Side-chain swaps in a minibinder against an IPExxxVDY family protein

The target is an IPExxxVDY family protein from Bacteroidota, possibly one domain of it. The binding site brings together its N-terminal segment, a loop and its C-terminal helical region, which face a 63-residue binder of two helices.

Target sequence: MKVLKLSVDDFCDYHLIAVYTHLQDYKLAYYLNKVLKLHLCREHEKPCLYCPHTQNTYPYYRWEDTLLRVTWHCIANKLSGSQQLEDGFFSTTNTVHYLIDKLKKVDFFLKIDTEGTFNAQQIIAKIQQIPATNAHTVALNTLNIKHKLLFQEC

Starting binder: SEEEKEMQDALKELIQSMKRLLQELKNTPPGDTKKRKEIMMAYNQVKRDYIFLQKIVAILRAQ

Predicted complex (target, then binder):
């Protein structure tokens, strides 16, 4: 009997759900807290998700449930560009930067770190109670290593 | 392997990102404490990513 070899995926110990919604990040976090009974918070000083390959920092909400030993993350996939000119005037751009550019339709990623059982369908059903919001799982084997590492860091 | 090549490419990108962030810090006036803090937070995140991936590479090579 052959022993299976380890791969990078064996060290990525999180689950990922794609979320589609027209809600702004703070409103989505509010509804996620209500329907999933979470306490997602955005820390303006910490934590920040920096993506080295896009060189952008993406809005990010986090909550560690120390009782269940589960950590929840809500990460924006889209960042609209805005740029201050050196002379102090603002320039508004229409550029959209994607954390995962192959998944341009995804508005947010919900990342769940748990050692216990994970019921993706139960979580998705609760997310679908949020107005005009849908979700599905993201298989880690469809991500390249840069993206797997990015989500592992959170 | 293809996975090992992808990991080595990611390590190179992380090193280049750390170099860019350190240069950006050197170019940021000491009085701009908000910008300097943002750069240092980004640098520390990239450094943690680099260390994590290096450890995985070492483990996978040993198997």
């Amino acid at each position: 009997m052959k022993v299976l070899k380890l791969s990078v995926d064996d060290f990525c110990d999180y689950h990922l759900i794609a979320v589609y919604t027209h809600l702004q990040d703070y409103k989505l976090a509010y509804y996620l807290n209500k329907v999933l009974k979470l306490h997602l918070c955005r820390e303006h000083e910490k934590p920040c998700l920096y993506c080295p390959h896009t060189q952008n920092t993406y809005p990010y909400y986090r909550w560690e449930d120390t009782l269940l030993r589960v950590t929840w993350h809500c990460i924006a996939n889209k960042l609209s560009g805005s740029q201050q000119l050196e002379d102090g005037f603002f320039s508004t751009t229409n550029t959209v930067h994607y954390l995962i550019d192959k998944l341009k339709k995804v508005d947010f990623f919900l990342k769940i770190d748990t050692e216990g059982t994970f019921n993706a369908q139960q979580i998705i059903a609760k997310i679908q109670q949020i107005p005009a919001t849908n979700a599905h799982t993201v298989a880690l084997n469809t991500l390249n290593i840069k993206h797997k590492l990015l989500f592992q860091e959170c | 392997s293809e996975e090992e090549k992808e990991m080595q490419d990611a390590l190179k990108e992380l090193i280049q990102s750390m170099k860019r962030l350190l240069q950006e810090l050197k170019n940021t006036p000491p009085g701009d404490t908000k910008k300097r803090k943002e750069i240092m937070m980004a640098y520390n995140q990239v450094k943690r990513d680099y260390i994590f991936l290096q450890k995985i590479v070492a483990i996978l090579r040993a198997q």

All structures and binding effects here are computed estimates that only experiments could confirm. Each step alters the parent, meaning the best design so far, and is compared with it.

1. What does Glu3Gly do at the start of the binder's first helix? It is expected to reduce affinity. Glu3 lies against target Ser7 and Val8 and hydrogen-bonds to the Val8 backbone. Glycine has no side chain for either job and tends to loosen helices, which may be why the variant has no reliable modelled placement.

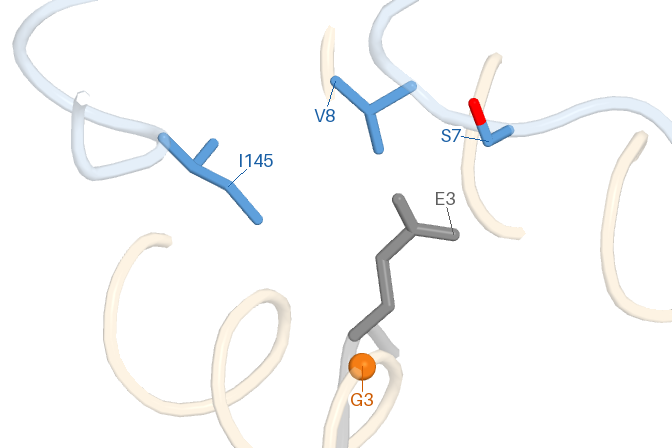
Glu3Gly beside target Ser7, Val8 and Ile145, with the old side chain in gray, the new residue in orange and target residues in blue. Here and below, any dashes link polar atoms that lie close in one sampled model; a bond that most other predictions lack is treated as absent in the text.

2. How do Ala10Met and Leu60Ile fare together? The variant is expected to be a much weaker binder. In the parent, Ala10 grazes target Ile145 and Lys146, while Leu60, on the second helix, rests on target Leu6 and Ser7. Extra bulk or altered branching could spoil the fit, but the new contacts are too uncertain to say.

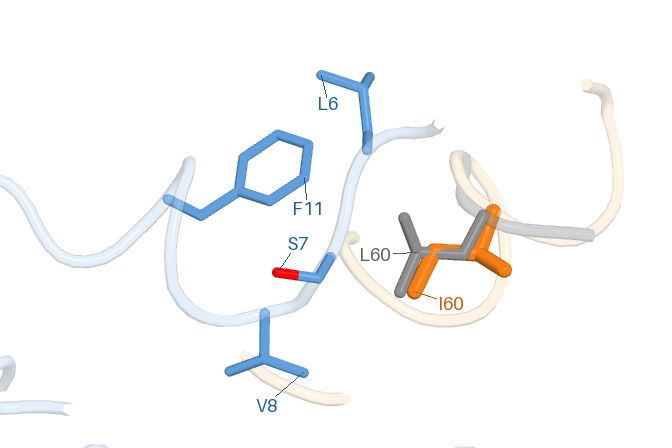
Leu60Ile, overlaid on the parent's pose, near target Leu6, Ser7, Val8 and Phe11.

3. What if Glu6Trp and Glu13Tyr put aromatic rings on the first helix? They are expected to reduce affinity sharply. Glu6 contacts target Asn144 and Ile145, accepting a backbone hydrogen bond from the latter, and Glu13 forms a salt bridge with target Lys146. The neutral rings probably cannot replace these polar links, and no convincing complex emerges.

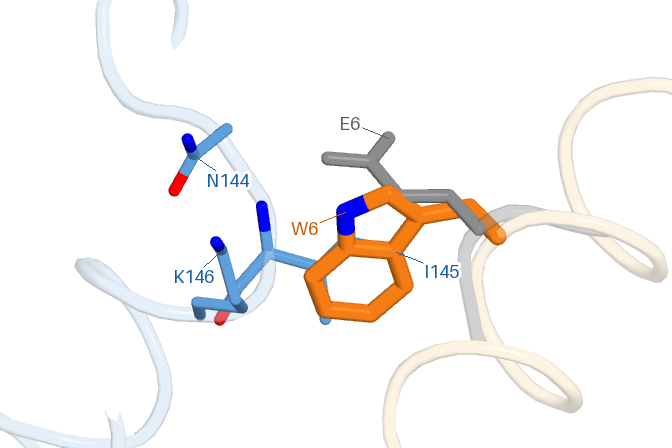
Glu6Trp, overlaid on the parent's pose, near target Asn144, Ile145 and Lys146.

4. What comes of Arg48Asn with Phe52Tyr in the second helix? A far weaker binder is expected. Arg48 pairs with target Glu153, and Phe52 sits against target Phe11, Leu149 and Gln152. Asparagine gives up charge and reach, while tyrosine brings a hydroxyl to a largely nonpolar patch. Either could matter, as the variant's position is unresolved.

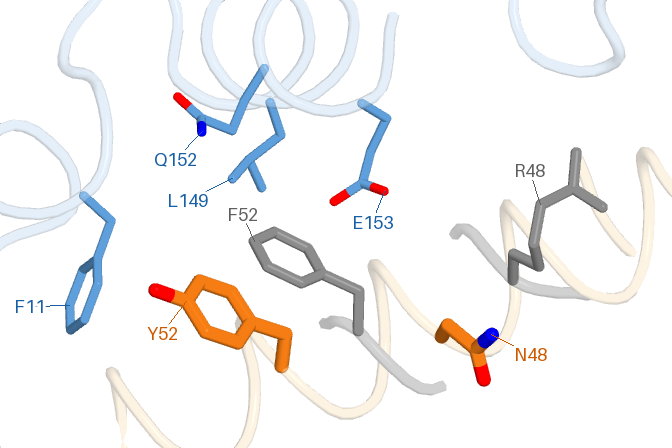
Arg48Asn and Phe52Tyr with target Phe11, Leu149, Gln152 and Glu153.

5. How does the binder respond to Glu6Gln and Val46Ile? This pair is expected to reduce affinity greatly. Glutamine removes the charge from a side chain bonded to the backbone of target Ile145, and isoleucine enlarges one already touching target Tyr50 and Pro52. A poorer hydrogen bond or crowding is plausible, though there is no dependable structure to show either.

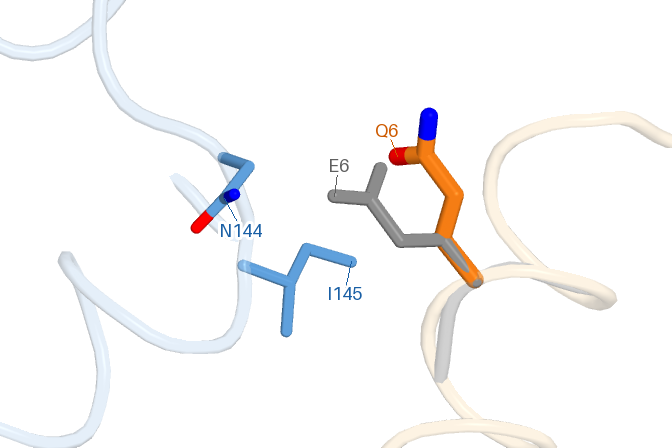
Glu6Gln, overlaid on the parent's pose, beside target Asn144 and Ile145.

6. What is the effect of Ser17Ile plus Gln63Phe? The design is expected to be a weaker binder. Ser17, midway along the first helix, only brushes target Pro52. The terminal Gln63 lies along target Lys5 and Leu6 and hydrogen-bonds to the Leu6 backbone. A phenyl ring cannot make that bond, which may contribute, but where the new side chains settle is unclear.

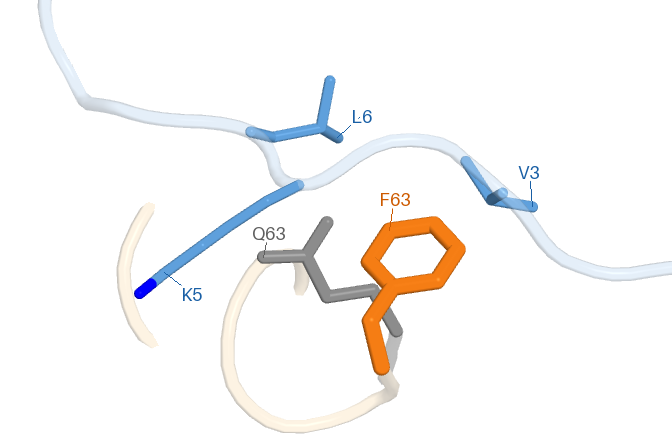
Gln63Phe with target Val3, Lys5 and Leu6.

7. What happens when Leu21Val and Ala42Val place a valine on each helix? The swaps are expected to reduce affinity. Both original residues touch target Tyr50, so one neighbor of the ring shrinks as another grows. The variant cannot be placed with confidence, perhaps because this seat changes shape or because valine is a poorer helix former.

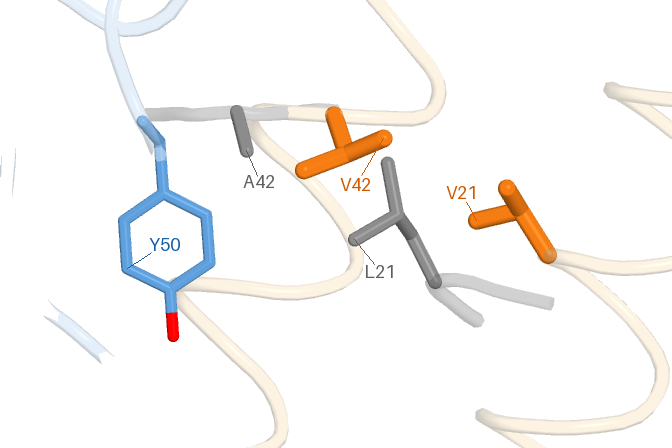
Leu21Val and Ala42Val around target Tyr50.

8. How does Glu3Phe compare with the parent? It is expected to be a weaker binder, and its bound arrangement is uncertain. Phenylalanine offers ample surface to target Ser7 and Val8 but no side-chain hydrogen bond. Since glycine also falls short here, glutamate's polar link to the backbone seems to matter more than size.

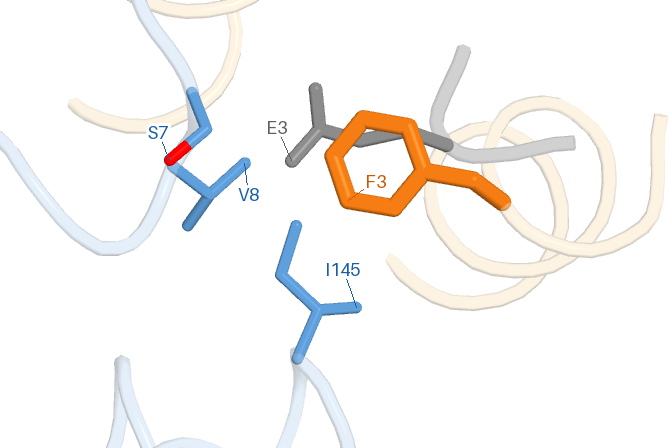
Glu3Phe beside target Ser7, Val8 and Ile145.

9. What do Ile59Val and Gln63Asp do at the binder's C-terminal end? They are expected to reduce affinity. Val59 loses isoleucine's contact with target Phe11 and just skims Leu6. Asp63 loses the bond to the target Leu6 backbone and only grazes Leu4 and Lys5. The shorter side chains appear to loosen this end, and new contacts from binder Glu24 to target Tyr50 and Pro52 evidently do not compensate.

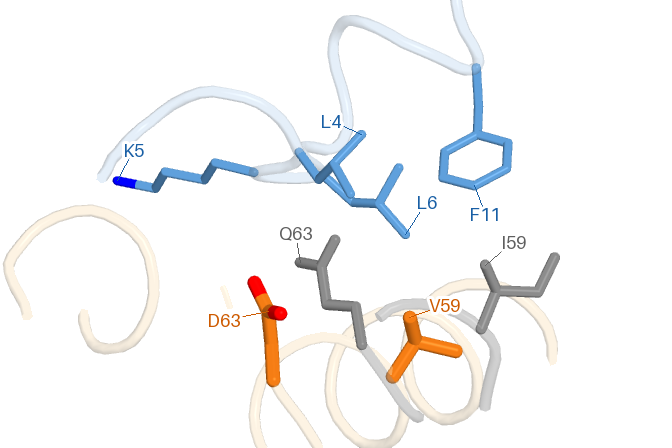
Ile59Val and Gln63Asp with target Leu4, Lys5, Leu6 and Phe11.

10. What follows from Glu13Asn and Arg20Leu in the first helix? The result is expected to be a much weaker binder, with no trustworthy placement. Asparagine cannot keep the salt bridge to target Lys146, whereas Arg20 has only glancing contact with target Pro52 and Gln55. The lost bridge is the likelier cause, although this pair cannot establish that.

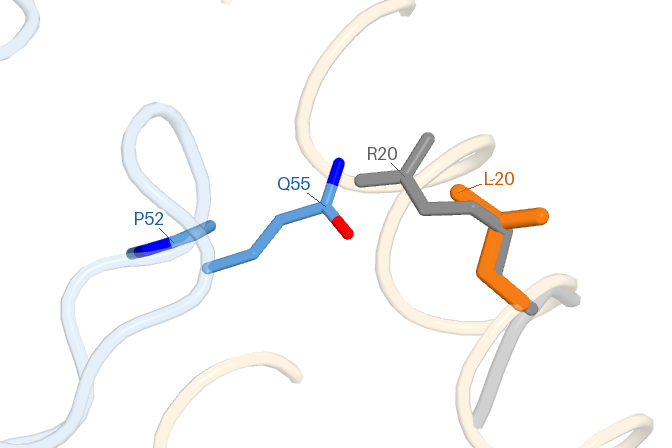
Arg20Leu, overlaid on the parent's pose, near target Pro52 and Gln55.

11. And what about Glu13Arg alone? It is expected to reduce affinity markedly. A positive side chain replaces the negative partner of target Lys146, and no clear binding arrangement remains. Together with the tyrosine and asparagine variants, this suggests that the starting design relies on an acid here.

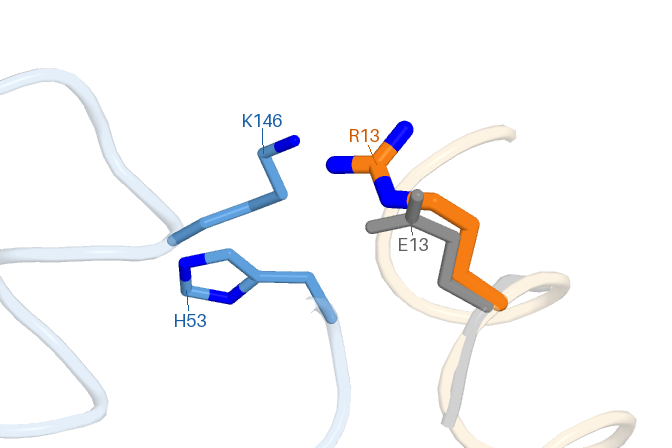
Glu13Arg, overlaid on the parent's pose, near target His53 and Lys146.

12. Where do Leu14Met and Phe52Leu lead? The variant is expected to be a much stronger binder and becomes the parent. Met14 only brushes target Leu149, while Leu52 rests against target Glu153 in place of the ring's contacts with Phe11, Leu149 and Gln152. Farther away, binder Glu24 gains a hydrogen bond to target Tyr50, and binder Lys35 to the backbone of target Gln55. The helices may be settling differently, but the local contacts do not explain the gain, and neither swap can take sole credit.

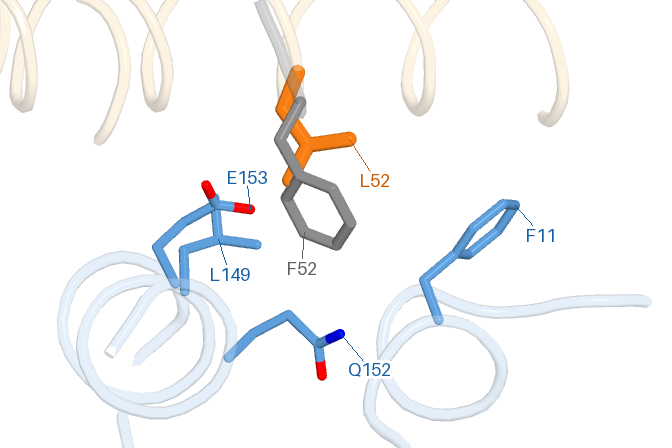
Phe52Leu with target Phe11, Leu149, Gln152 and Glu153.

13. How do Glu24Leu and Ile39Val affect this parent? They are expected to reduce affinity substantially. Glu24 hydrogen-bonds to target Tyr50 and Gln55, and Ile39 lightly touches the same tyrosine. Neither replacement keeps a steady contact, and the binder sits differently on the target, possibly because leucine cannot supply those bonds.

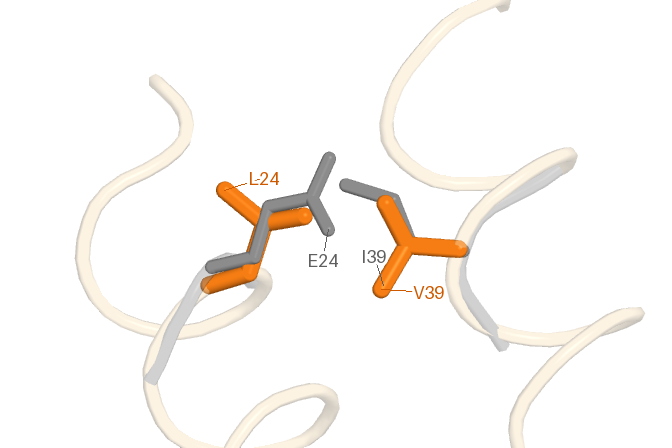
Glu24Leu and Ile39Val, with the parent overlaid on the variant's pose and no target residue near enough to draw.

14. What if Glu24Gln and Asp49Met replace two acids? They are expected to enhance affinity greatly, and both are carried forward. Gln24 keeps the hydrogen bond to target Tyr50. In the second helix, Asp49 sits close to the like charge of target Glu153, whereas Met49 spreads over Leu149, Leu150 and Glu153. Binder Met41 and Arg48 also gain packing. Trading repulsion for nonpolar contact is a likely explanation, though the swaps arrive together.

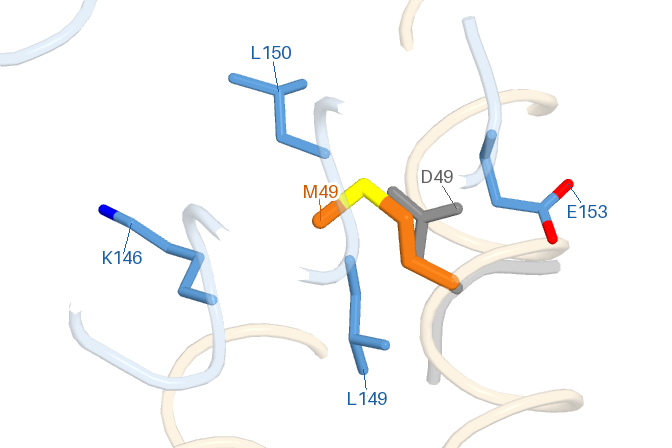
Asp49Met with target Lys146, Leu149, Leu150 and Glu153.

15. What results from Gln24Glu combined with Met49Ile? A weaker binder is expected. Glu24 still bonds to target Tyr50, and Ile49 touches the same target residues as methionine. However, binder Arg48 loses its salt bridge to target Glu153, and binder Leu52 loses contact with target Leu149. Branched isoleucine may accommodate its neighbors less well, although the restored charge at position 24 could also contribute.

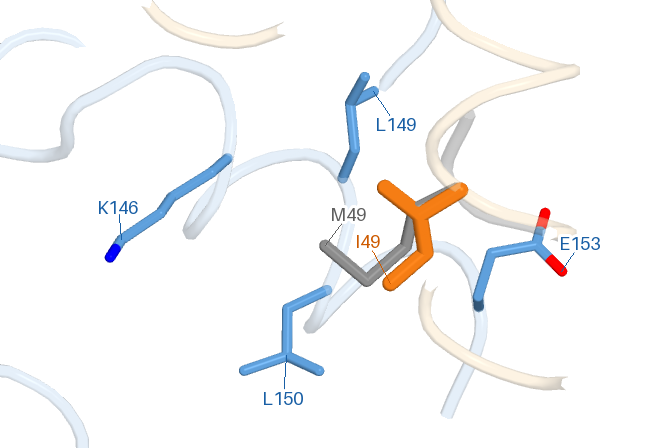
Met49Ile with target Lys146, Leu149, Leu150 and Glu153.

16. How does the first helix take Glu3Ile and Glu6Phe? These swaps are expected to reduce affinity steeply. In this parent, Glu3 still bonds to the backbone of target Val8, and Glu6 leans on target Ile145. The variant has no well-defined position on the target, consistent with earlier signs that this end of the helix favors glutamates.

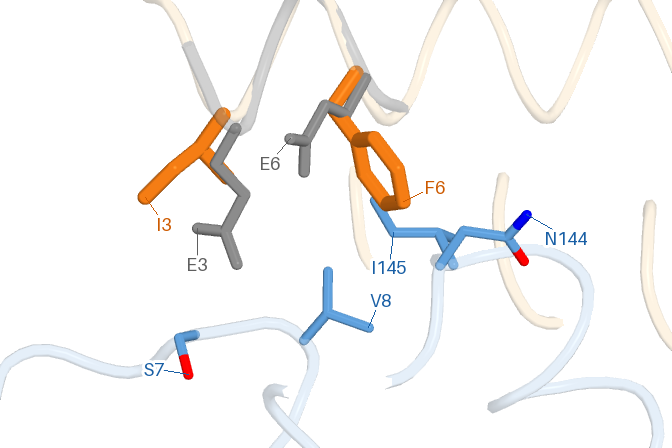
Glu3Ile and Glu6Phe, overlaid on the parent's pose, near target Ser7, Val8, Asn144 and Ile145.

17. What does Gln24Thr do by itself? It is expected to leave affinity about the same, so the parent keeps glutamine. The shorter threonine scarcely reaches target Tyr50 and loses the hydrogen bond to it. That bond therefore seems dispensable in this parent, so its loss may not be the whole explanation for step 13.

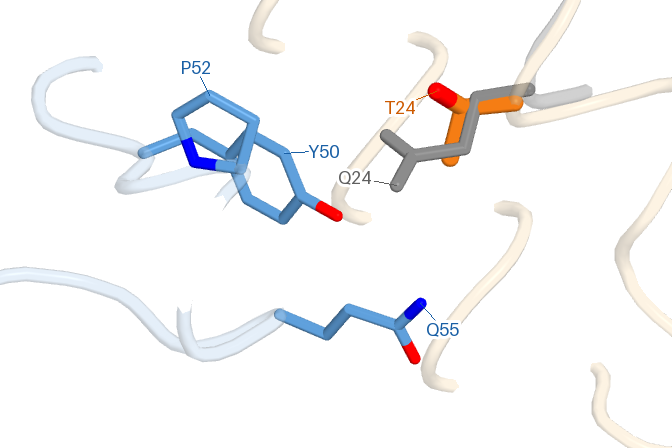
Gln24Thr near target Tyr50, Pro52 and Gln55.

18. How does Gln45Leu play out in the middle of the second helix? It is expected to enhance affinity and joins the parent. Gln45 makes only light contact where the target's loop meets its C-terminal region. Leu45 nestles against target Cys48, Leu150 and Glu153, while binder Met14 and Met49 gain contact with target Lys146. A nonpolar side chain probably fills this junction better than an amide.

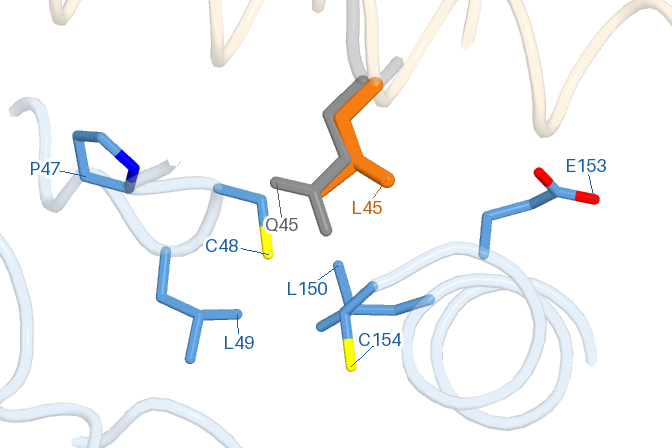
Gln45Leu among target Pro47, Cys48, Leu49, Leu150, Glu153 and Cys154.

19. What happens with Met14Phe and Leu52Lys? Affinity is expected to be essentially unchanged, and the parent stays. Phe14 keeps contact with target Lys146 and adds Leu149, while Lys52 only skims target Phe11, Leu149 and Glu153, giving up leucine's closer fit. A gain and a loss may cancel, or both positions may simply be tolerant.

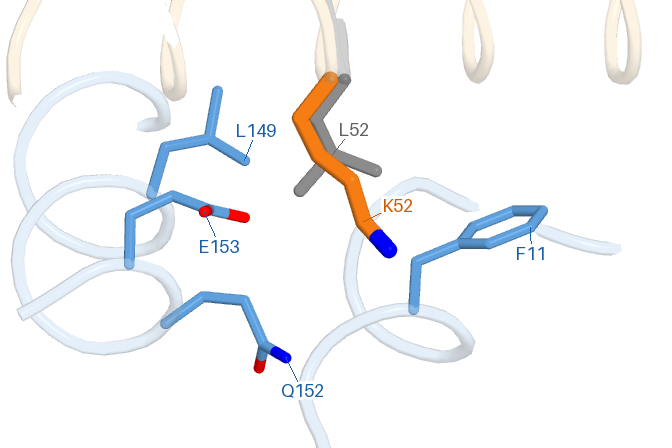
Leu52Lys with target Phe11, Leu149, Gln152 and Glu153.

The best design overall carries Leu14Met, Glu24Gln, Gln45Leu, Asp49Met and Phe52Leu. It is expected to be a much stronger binder than the start, and its interface is modelled with confidence.

Final binder: SEEEKEMQDALKEMIQSMKRLLQQLKNTPPGDTKKRKEIMMAYNLVKRMYILLQKIVAILRAQ

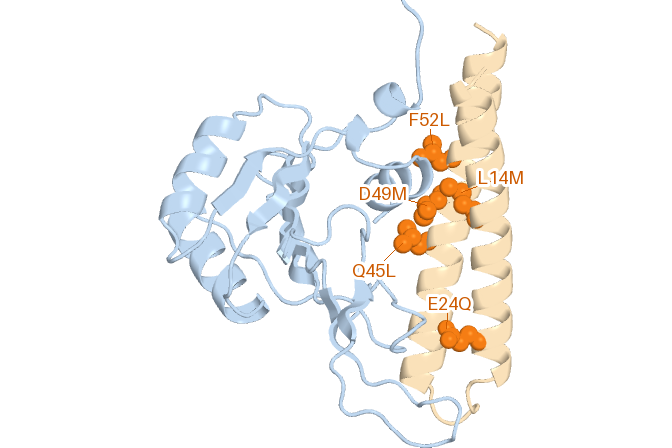
The whole final complex, with the target in pale blue, the binder in pale orange and side chains that differ from the start as orange spheres.

What does this target want from a binder? At the center, the predictions favor nonpolar side chains: leucine at binder position 45 against target Cys48 and Leu150, and methionine at 49 across target Leu149 and Leu150. Beside them, binder Arg48 pairs with target Glu153. Binder Met14 with Leu52 is favored over the starting pair, though Phe14 with Lys52 does about as well in the final background.

Around that center, the predictions favor keeping binder Glu3 and Gln63 for hydrogen bonds to the target's N-terminal backbone, and Glu6 against target Ile145. Binder Ile59 and Leu60 cover target Phe11 and Leu6, while binder Leu21 and Ala42 seat target Tyr50, with a polar residue such as glutamine or threonine nearby at 24. Binder Glu13 appears important in the starting design, although its salt bridge is not among the final contacts.

The predictions argue against an acid at binder position 49, a positive charge at 13, hydrophobic replacements at 3 and 6, and shortening 59 and 63 together. Many of these preferences come from paired swaps, so the clearest evidence for individual residues is at positions 3, 13, 24 and 45.